The target is a quercetin dioxygenase-like cupin family protein from Actinomycetes.

Target sequence: MGESRIARAKDNVTEEYPWGHLDWFVSGALGNSDTLTVGRCTIEPGQANHAHYHPNCDEVLHVLRGTIRHRLDDEYFEMSEGDTISIPSGRIHNATNVGAEQALLMITFSTPERQVVSADAGTTAE

Starting nanobody, numbered sequentially along the chain: QVQLVESGGGLVQAGGSLRLSCAASGSLSNIIARGWYRQAPGKQRELVAAILRDGSIFYADSVKGRFTLSRDNAKNTVYLQMNSLKPEDTAVYYCNVAKGRHYWGQGTQVTVSS

Predicted structure:
Amino acid sequence: MGESRIARAKDNVTEEYPWGHLDWFVSGALGNSDTLTVGRCTIEPGQANHAHYHPNCDEVLHVLRGTIRHRLDDEYFEMSEGDTISIPSGRIHNATNVGAEQALLMITFSTPERQVVSADAGTTAE
Amino acid sequence: QVQLVESGGGLVQAGGSLRLSCAASGSLSNIIARGWYRQAPGKQRELVAAILRDGSIFYADSVKGRFTLSRDNAKNTVYLQMNSLKPEDTAVYYCNVAKGRHYWGQGTQVTVSS
Repeated sequence: MGESRIARAKDNVTEEYPWGHLDWFVSGALGNSDTLTVGRCTIEPGQANHAHYHPNCDEVLHVLRGTIRHRLDDEYFEMSEGDTISIPSGRIHNATNVGAEQALLMITFSTPERQVVSADAGTTAE
Repeated sequence: QVQLVESGGGLVQAGGSLRLSCAASGSLSNIIARGWYRQAPGKQRELVAAILRDGSIFYADSVKGRFTLSRDNAKNTVYLQMNSLKPEDTAVYYCNVAKGRHYWGQGTQVTVSS
């Protein structure tokens, strides 16, 4: 009963990608929020997640470790440990790890069910 | 290399209706989404409605039930029917195509008076 309020690290849901992975802590699908999705994005050195946007929510991204180059539409920002960006719904974004170690990014979404629209149209950088 | 021409903005009383049009031309293959964003004074540009590649349509919560997005593929045109307009809907409305990046129309002013 008491432990049902806590998303334990050993029970996190992980999605693997060639660039790194996503760990999910809180969401509607996990049954522990009706309003938020919370996770952590891990990006390997030199890698980047795919450009995308969220039509149904804002995102807050906070750098826990590492250094990234964050794209927001046509603007680019270098962000390091402790920095935070607010990403409005519909803005195309991604992060590139420009450091030598894994980038760890706390990610929070103003919806229990985040939607993703890929900006790459099925084309990937070669 | 996507050109967008929008029309239909204007001044309207609260409770009224407007219909925005956006004709697209240029390189229209591989479009991710088409729709409308808006920007009110002092606020960031926000997504209002979009038709996604799979044909599904997204509406912002603030407009759901009042606005309807539609398209005429023969004319490469999308429409935003805006009903039950509120003063809070006052903004510059931008036609949008997403294809690798966002492409924007010139913006059309919608002003809703109380």

All structures and binding effects here are predicted by computation, not measured in a laboratory.

## Variant 1: A50F

A50, in the nanobody's CDR2, only grazes target Y53. What happens when it becomes phenylalanine?

The swap is predicted to weaken binding, so the starting design remains the parent. The variant cannot be placed reliably on the target, perhaps because the ring needs more room than this site offers.

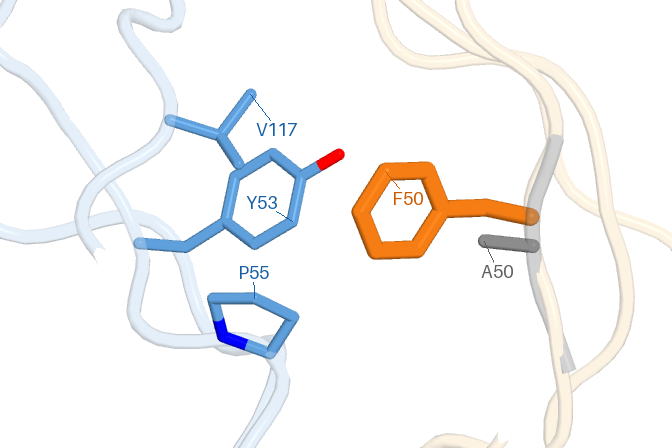
A50F, with the old side chain in gray, the new one in orange, and target Y53, P55 and V117 in blue. Dashes in these pictures mark polar contacts in a single prediction; the text follows the consensus of the predictions, so the two can differ.

## Variant 2: G100R

The backbone of G100 in CDR3 hydrogen-bonds to target R71 and to the backbone of target A119. How does arginine fare here?

Predicted affinity rises, and this variant becomes the parent. R100 keeps the bond to R71 but loses the one to A119. Meanwhile, binder I32 gains contact with target V117 and S118 and leaves A121. The benefit may come from this repacking, since the arginine side chain shows no contact of its own.

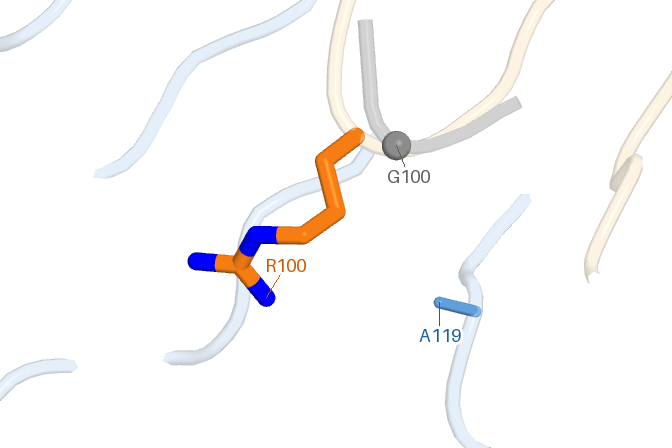
G100R, shown with target A119.

## Variant 3: I32V

I32 in CDR1 rests against target V117, S118 and A119. Does trimming it to valine matter?

The variant ranks about the same, and the parent stays. V32 meets target V117, A119 and A121, so the smaller branched side chain seems to supply comparable packing.

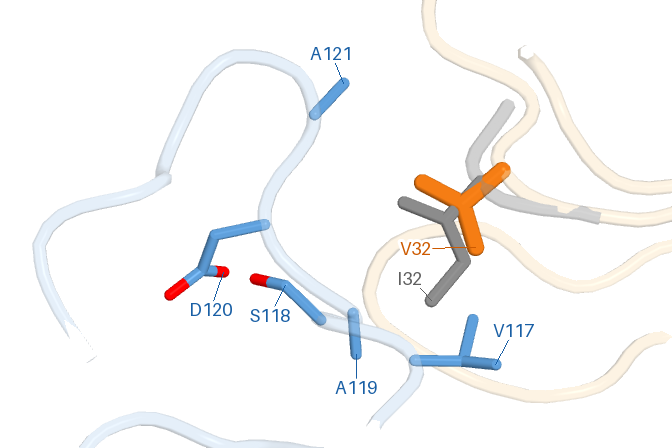
I32V beside the target stretch from V117 to A121.

## Variant 4: I32E, R53N, H102W

Binder I32 lies against target V117 to A119, and R53 in CDR2 hydrogen-bonds to the A119 backbone. H102 in CDR3 contacts target Y53 and I92 and bonds to the G90 backbone. What follows from swapping them for glutamate, asparagine and tryptophan, respectively?

Predicted affinity falls sharply, and the swaps are dropped. No dependable complex emerges. A charge at a packing position or an oversized ring could be responsible, but the effects cannot be separated.

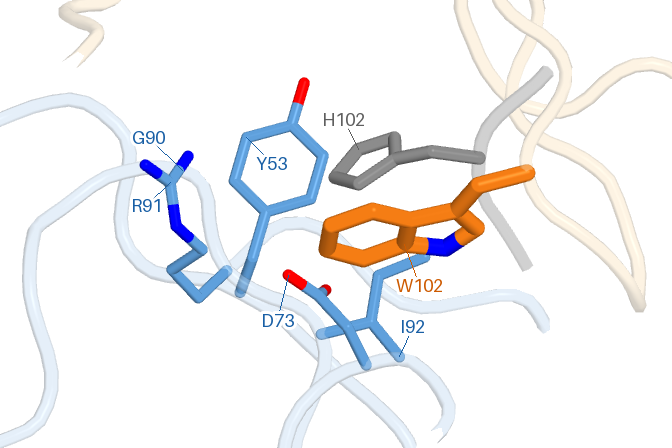
H102W, with the variant laid onto the parent's pose, near target Y53, G90 and I92.

## Variant 5: I32V, L52G, R100L

Binder I32 contacts target V117 to A119, L52 in CDR2 leans on V117, and the binder's R100 backbone bonds to target R71. How do valine, glycine and leucine perform in their places?

This variant is predicted to bind more tightly and becomes the parent. The nanobody shifts: V32 meets target A51 and A119, G52 skims V117 and S118, and L100 keeps the R71 bond while adding a backbone bond to target D74. Binder R53 and D54 now bond backbone to backbone with target S118, which D54 also rests against. In exchange, binder Y37 loses target G90, and binder F58 loses target N56.

Removing the side chain at 52 plausibly lets CDR2 approach the target's backbone, though this comparison credits no single swap.

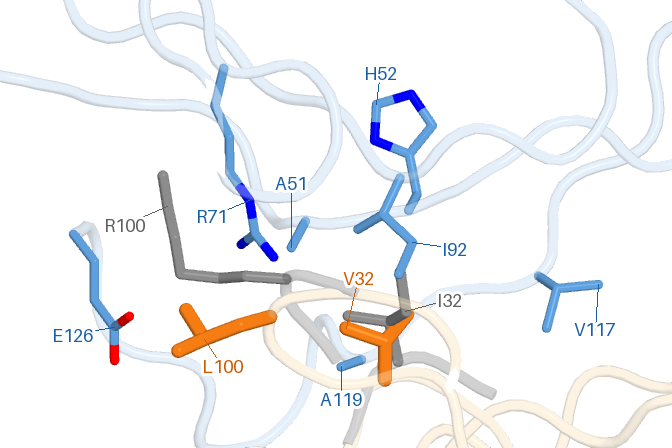
I32V and R100L, with the old binder laid onto the new pose, among target A51, R71, V117 and A119.

## Variant 6: G52A

Binder G52 makes only glancing contact with target V117 and S118. What does adding a methyl group do?

It is predicted to weaken binding greatly, so glycine stays. A52 touches the same residues just as lightly, but binder R53 and D54 lose their backbone bonds to S118, and V32 loses target A119. This pose probably depends on glycine's small size or its backbone freedom.

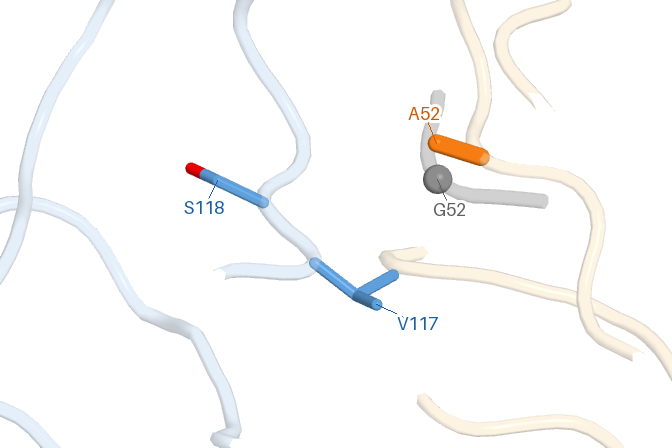
G52A next to target V117 and S118.

## Variant 7: V32W, D54N, H102M

Binder V32 contacts target A51 and A119, binder D54 touches and bonds to S118, and binder H102 engages target Y53, I92 and G90. What is the effect of tryptophan, asparagine and methionine at these positions?

The variant ranks far worse and is set aside. Its placement is uncertain. Tryptophan may crowd the interface, and methionine cannot donate histidine's hydrogen bond, but no swap is tested alone.

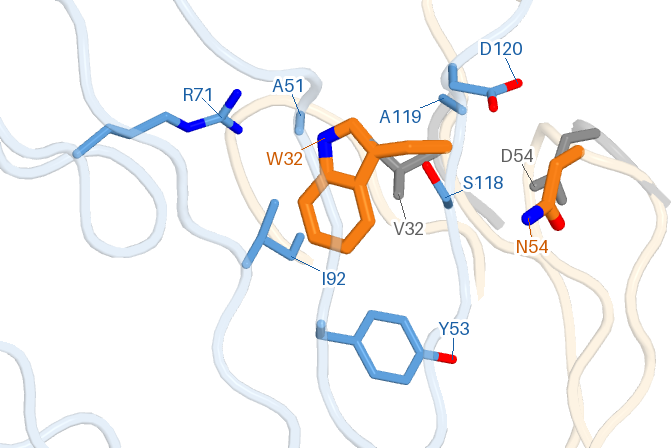
V32W and D54N overlaid on the parent's pose, with target A51, S118 and A119.

## Variant 8: F58A

The ring of F58 in CDR2 lies against target P55 and Q115. How does alanine compare?

Predicted affinity falls steeply, and F58 is retained. A58 only brushes target P55, Q115 and V117. Aromatic rings pack well against proline, and a methyl group likely leaves much of that surface uncovered.

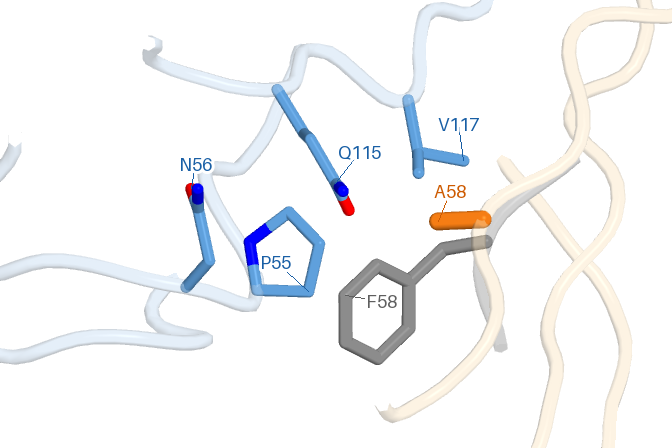
F58A with target P55, N56, Q115 and V117.

## Variant 9: R53E

Binder R53 bonds backbone to backbone with target S118 and rests on A119. What happens when glutamate reverses its charge?

The swap is predicted to strengthen binding and is carried into the parent. E53 makes the same contacts, so they do not explain the gain.

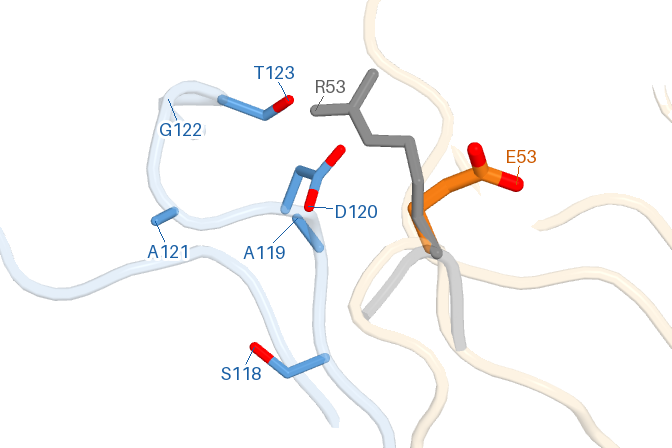
R53E alongside the target stretch from S118 to T123.

## Variant 10: N30T

N30 in CDR1 sits against target T123. How does threonine, another small polar residue, do there?

The variant is predicted to bind much more weakly, and N30 stays. No reliable binding arrangement is found. Threonine branches close to the backbone and might disturb the loop's shape, though this is conjecture.

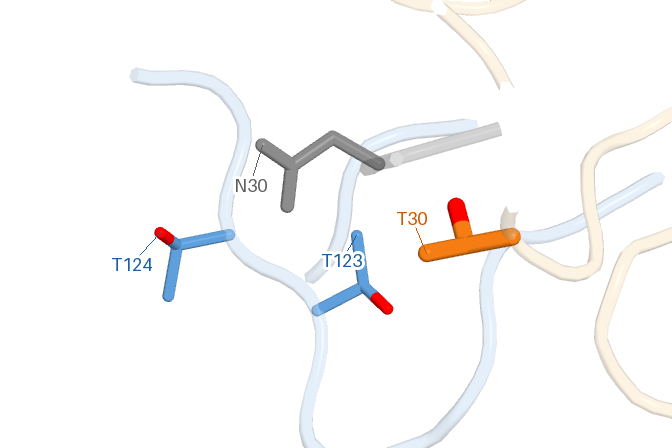
N30T laid onto the parent's pose, near target T123 and T124.

## Variant 11: A33I, F58D, R101K

A33 in CDR1 contacts target Y53, binder F58 covers P55 and Q115, and R101 in CDR3 grazes target R71, D74 and I92. What do isoleucine, aspartate and lysine bring?

Together they rank far worse and are discarded. The model cannot settle on a complex. Losing the F58 ring is already costly in variant 8, making it a likely contributor, though the other swaps may add harm.

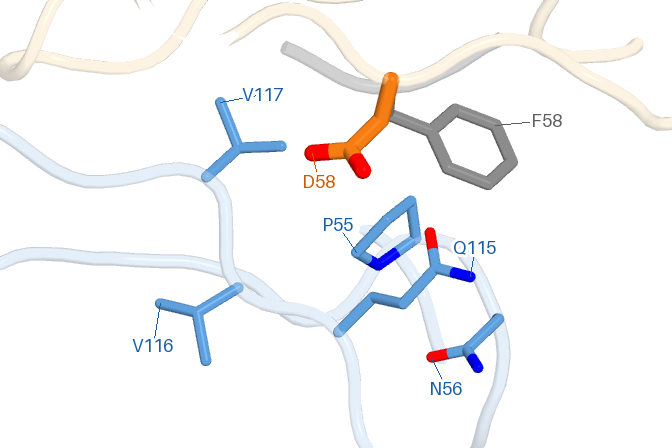
F58D overlaid on the parent's pose, with target P55, N56 and Q115.

## Variant 12: R101V

Binder R101 has only faint contact with target R71, D74 and I92. What does a swap to valine change?

Predicted affinity falls, so the parent keeps arginine. V101 settles against target D74, but elsewhere binder V32 loses target A119, binder S56 loses its bond to S118, and binder H102 loses target Y53. Arginine may help indirectly, by influencing how the nanobody sits.

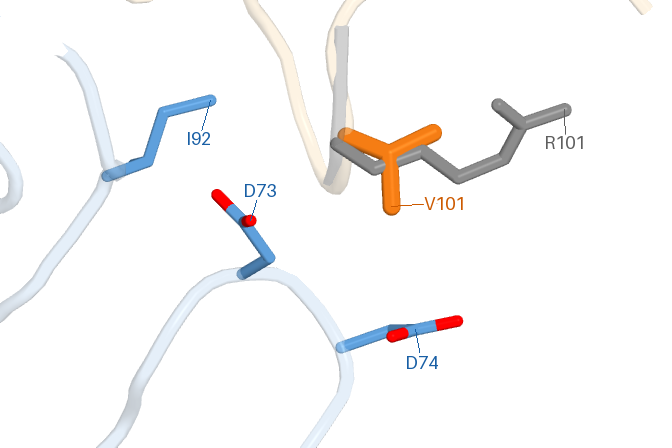
R101V near target D73, D74 and I92.

## Variant 13: L100P

Binder L100 lies against target D74, and its backbone hydrogen-bonds to target R71. How does proline fare?

Proline is predicted to weaken binding severely and is not kept. The variant has no trustworthy placement. Glycine, arginine and leucine all support the R71 bond, so proline's constrained backbone may distort the geometry they share.

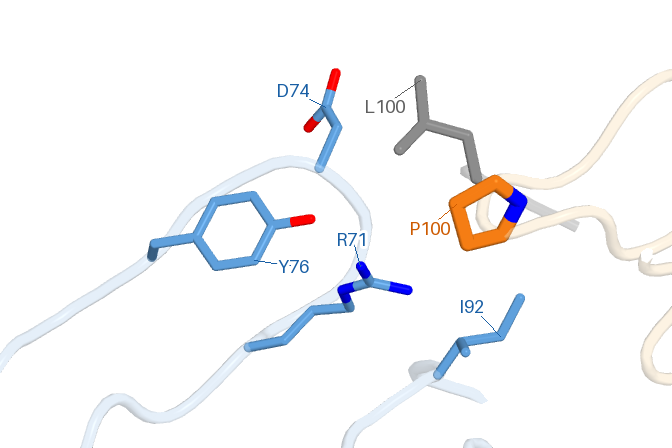
L100P with target R71, D74, Y76 and I92.

## Variant 14: S56R

S56 in CDR2 hydrogen-bonds to the backbone of target S118. What happens with arginine, which can also donate hydrogen bonds?

The variant ranks far below the parent, which stands. Its position on the target is unresolved. Arginine is probably too long to reproduce serine's short-range bond.

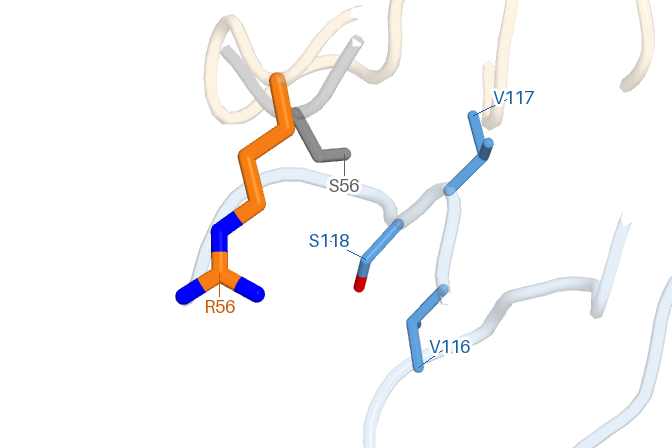
S56R laid onto the parent's pose, beside target V116, V117 and S118.

## Variant 15: A98I

A98 in CDR3 nestles against target I92. What does the larger, more hydrophobic isoleucine do?

Predicted affinity falls a long way, and alanine stays. No convincing complex forms in the model, suggesting that alanine already fills the available space.

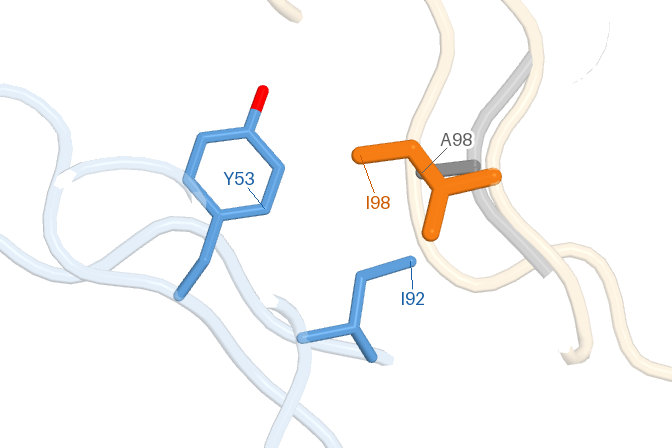
A98I overlaid on the parent's pose, with target Y53 and I92.

## Variant 16: N30Y

Binder N30 contacts target T123. How does tyrosine compare?

Predicted affinity is essentially unchanged, and the parent keeps N30. Y30 lightly touches target T123, A125 and E126. Since a large ring is tolerated, threonine's earlier penalty more likely reflects its branching than its size.

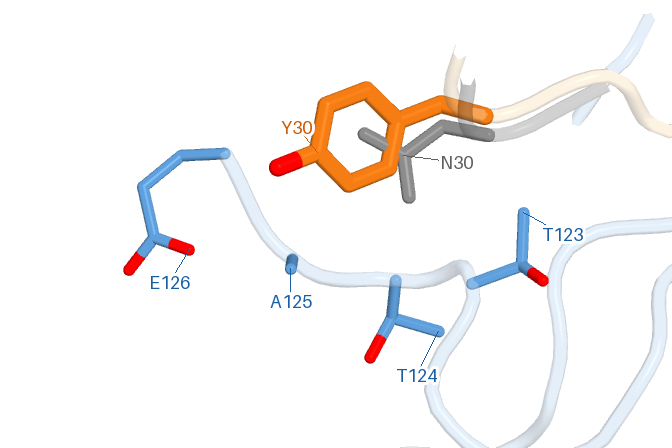
N30Y along the target stretch from T123 to E126.

## Variant 17: A98F

Binder A98 rests on target I92. What happens with a flat phenylalanine ring in its place?

This variant is predicted to bind far more weakly and is dropped. It cannot be positioned with confidence. Branched and aromatic replacements both fare badly, which points to a size limit.

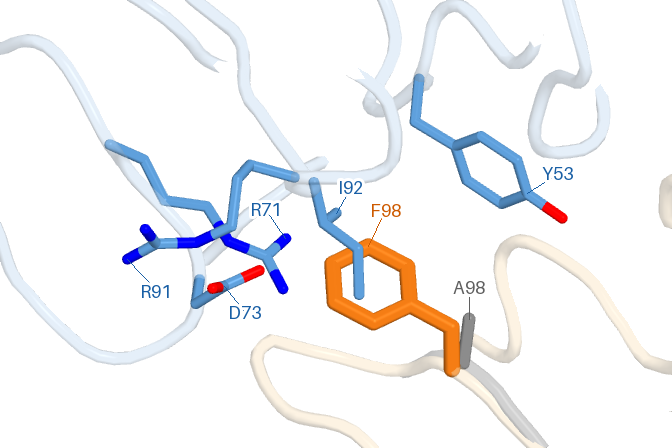
A98F laid onto the parent's pose, among target Y53, R71 and I92.

## Variant 18: A33L

The methyl group of binder A33 meets target Y53. How does leucine do against that ring?

The swap ranks much worse, so A33 remains. The binding mode is uncertain, but crowding is a reasonable inference, and it would also fit the variant containing A33I.

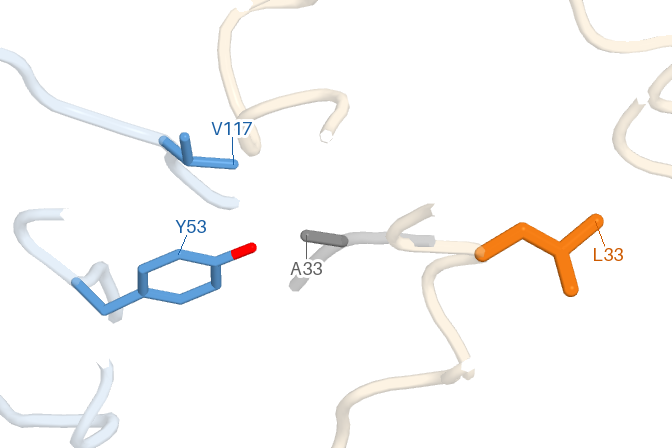
A33L overlaid on the parent's pose, with target Y53 and V117.

## Variant 19: I51L, E53W, D54L

In CDR2, I51 skims target V117, while E53 and D54 bond backbone to backbone with target S118 and touch A119 and S118, respectively. What do leucine, tryptophan and leucine do here?

Predicted affinity falls sharply, leaving the parent in place. L51 has no lasting contact, W53 only grazes target S118, A119 and T123, and L54 meets D120. The bonds to S118 disappear, including the one from binder S56. That loss probably explains the result, though no single swap can be blamed.

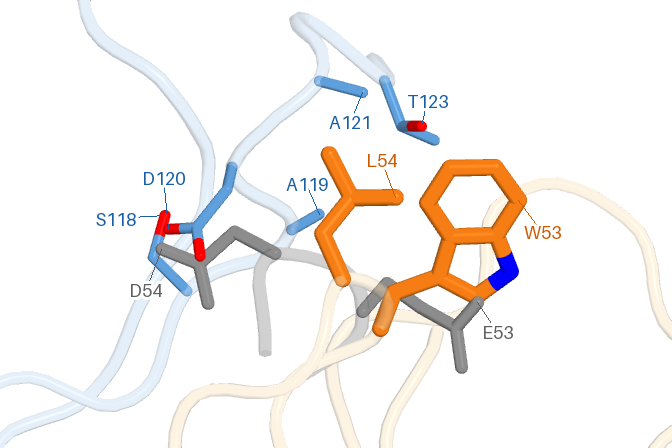
E53W and D54L near target S118, A119, D120 and T123.

## What this target wants

The best design overall is variant 9, which differs from the start by I32V, L52G, R53E and G100L. It ranks far better than the starting nanobody, and its interface is predicted with moderate confidence.

Final sequence: QVQLVESGGGLVQAGGSLRLSCAASGSLSNIVARGWYRQAPGKQRELVAAIGEDGSIFYADSVKGRFTLSRDNAKNTVYLQMNSLKPEDTAVYYCNVAKLRHYWGQGTQVTVSS

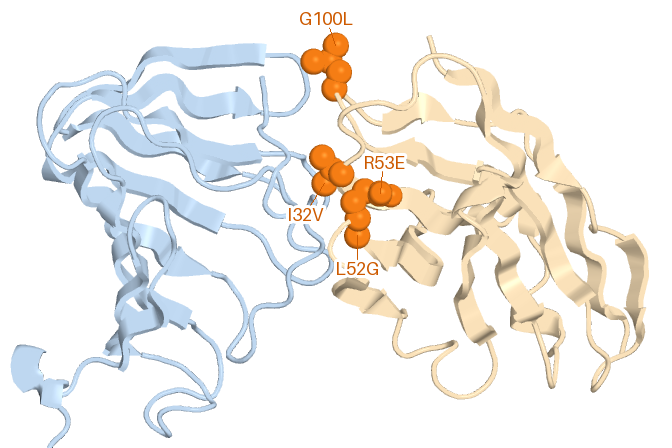
The final complex, with the target in pale blue, the binder in pale orange, and side chains that differ from the start as orange spheres.

The predictions favor a CDR2 that lies close to the backbone of target S118, bonding through the backbones of E53 and D54 and the short polar side chain of S56. This arrangement prefers glycine at 52. Glutamate outranks arginine at 53, for reasons the contacts do not reveal.

They also favor an aromatic ring at binder position 58 over target P55 and Q115, and a modest hydrophobic residue at 32 against target A51, S118 and A119. Alanine suits binder positions 33, 50 and 98, facing target Y53, V117 and I92, respectively. In CDR3, the backbones of K99 and L100 bond to target R71, while H102 contacts target Y53 and I92 and bonds to G90, although it is never swapped alone.

For predicted affinity, the changes to avoid are added bulk at those alanines, even a methyl group at 52, loss of the ring at 58, threonine at 30, arginine at 56, proline at 100 and valine at 101. Overall, the modelled interface appears to reward close backbone approach more than larger side chains.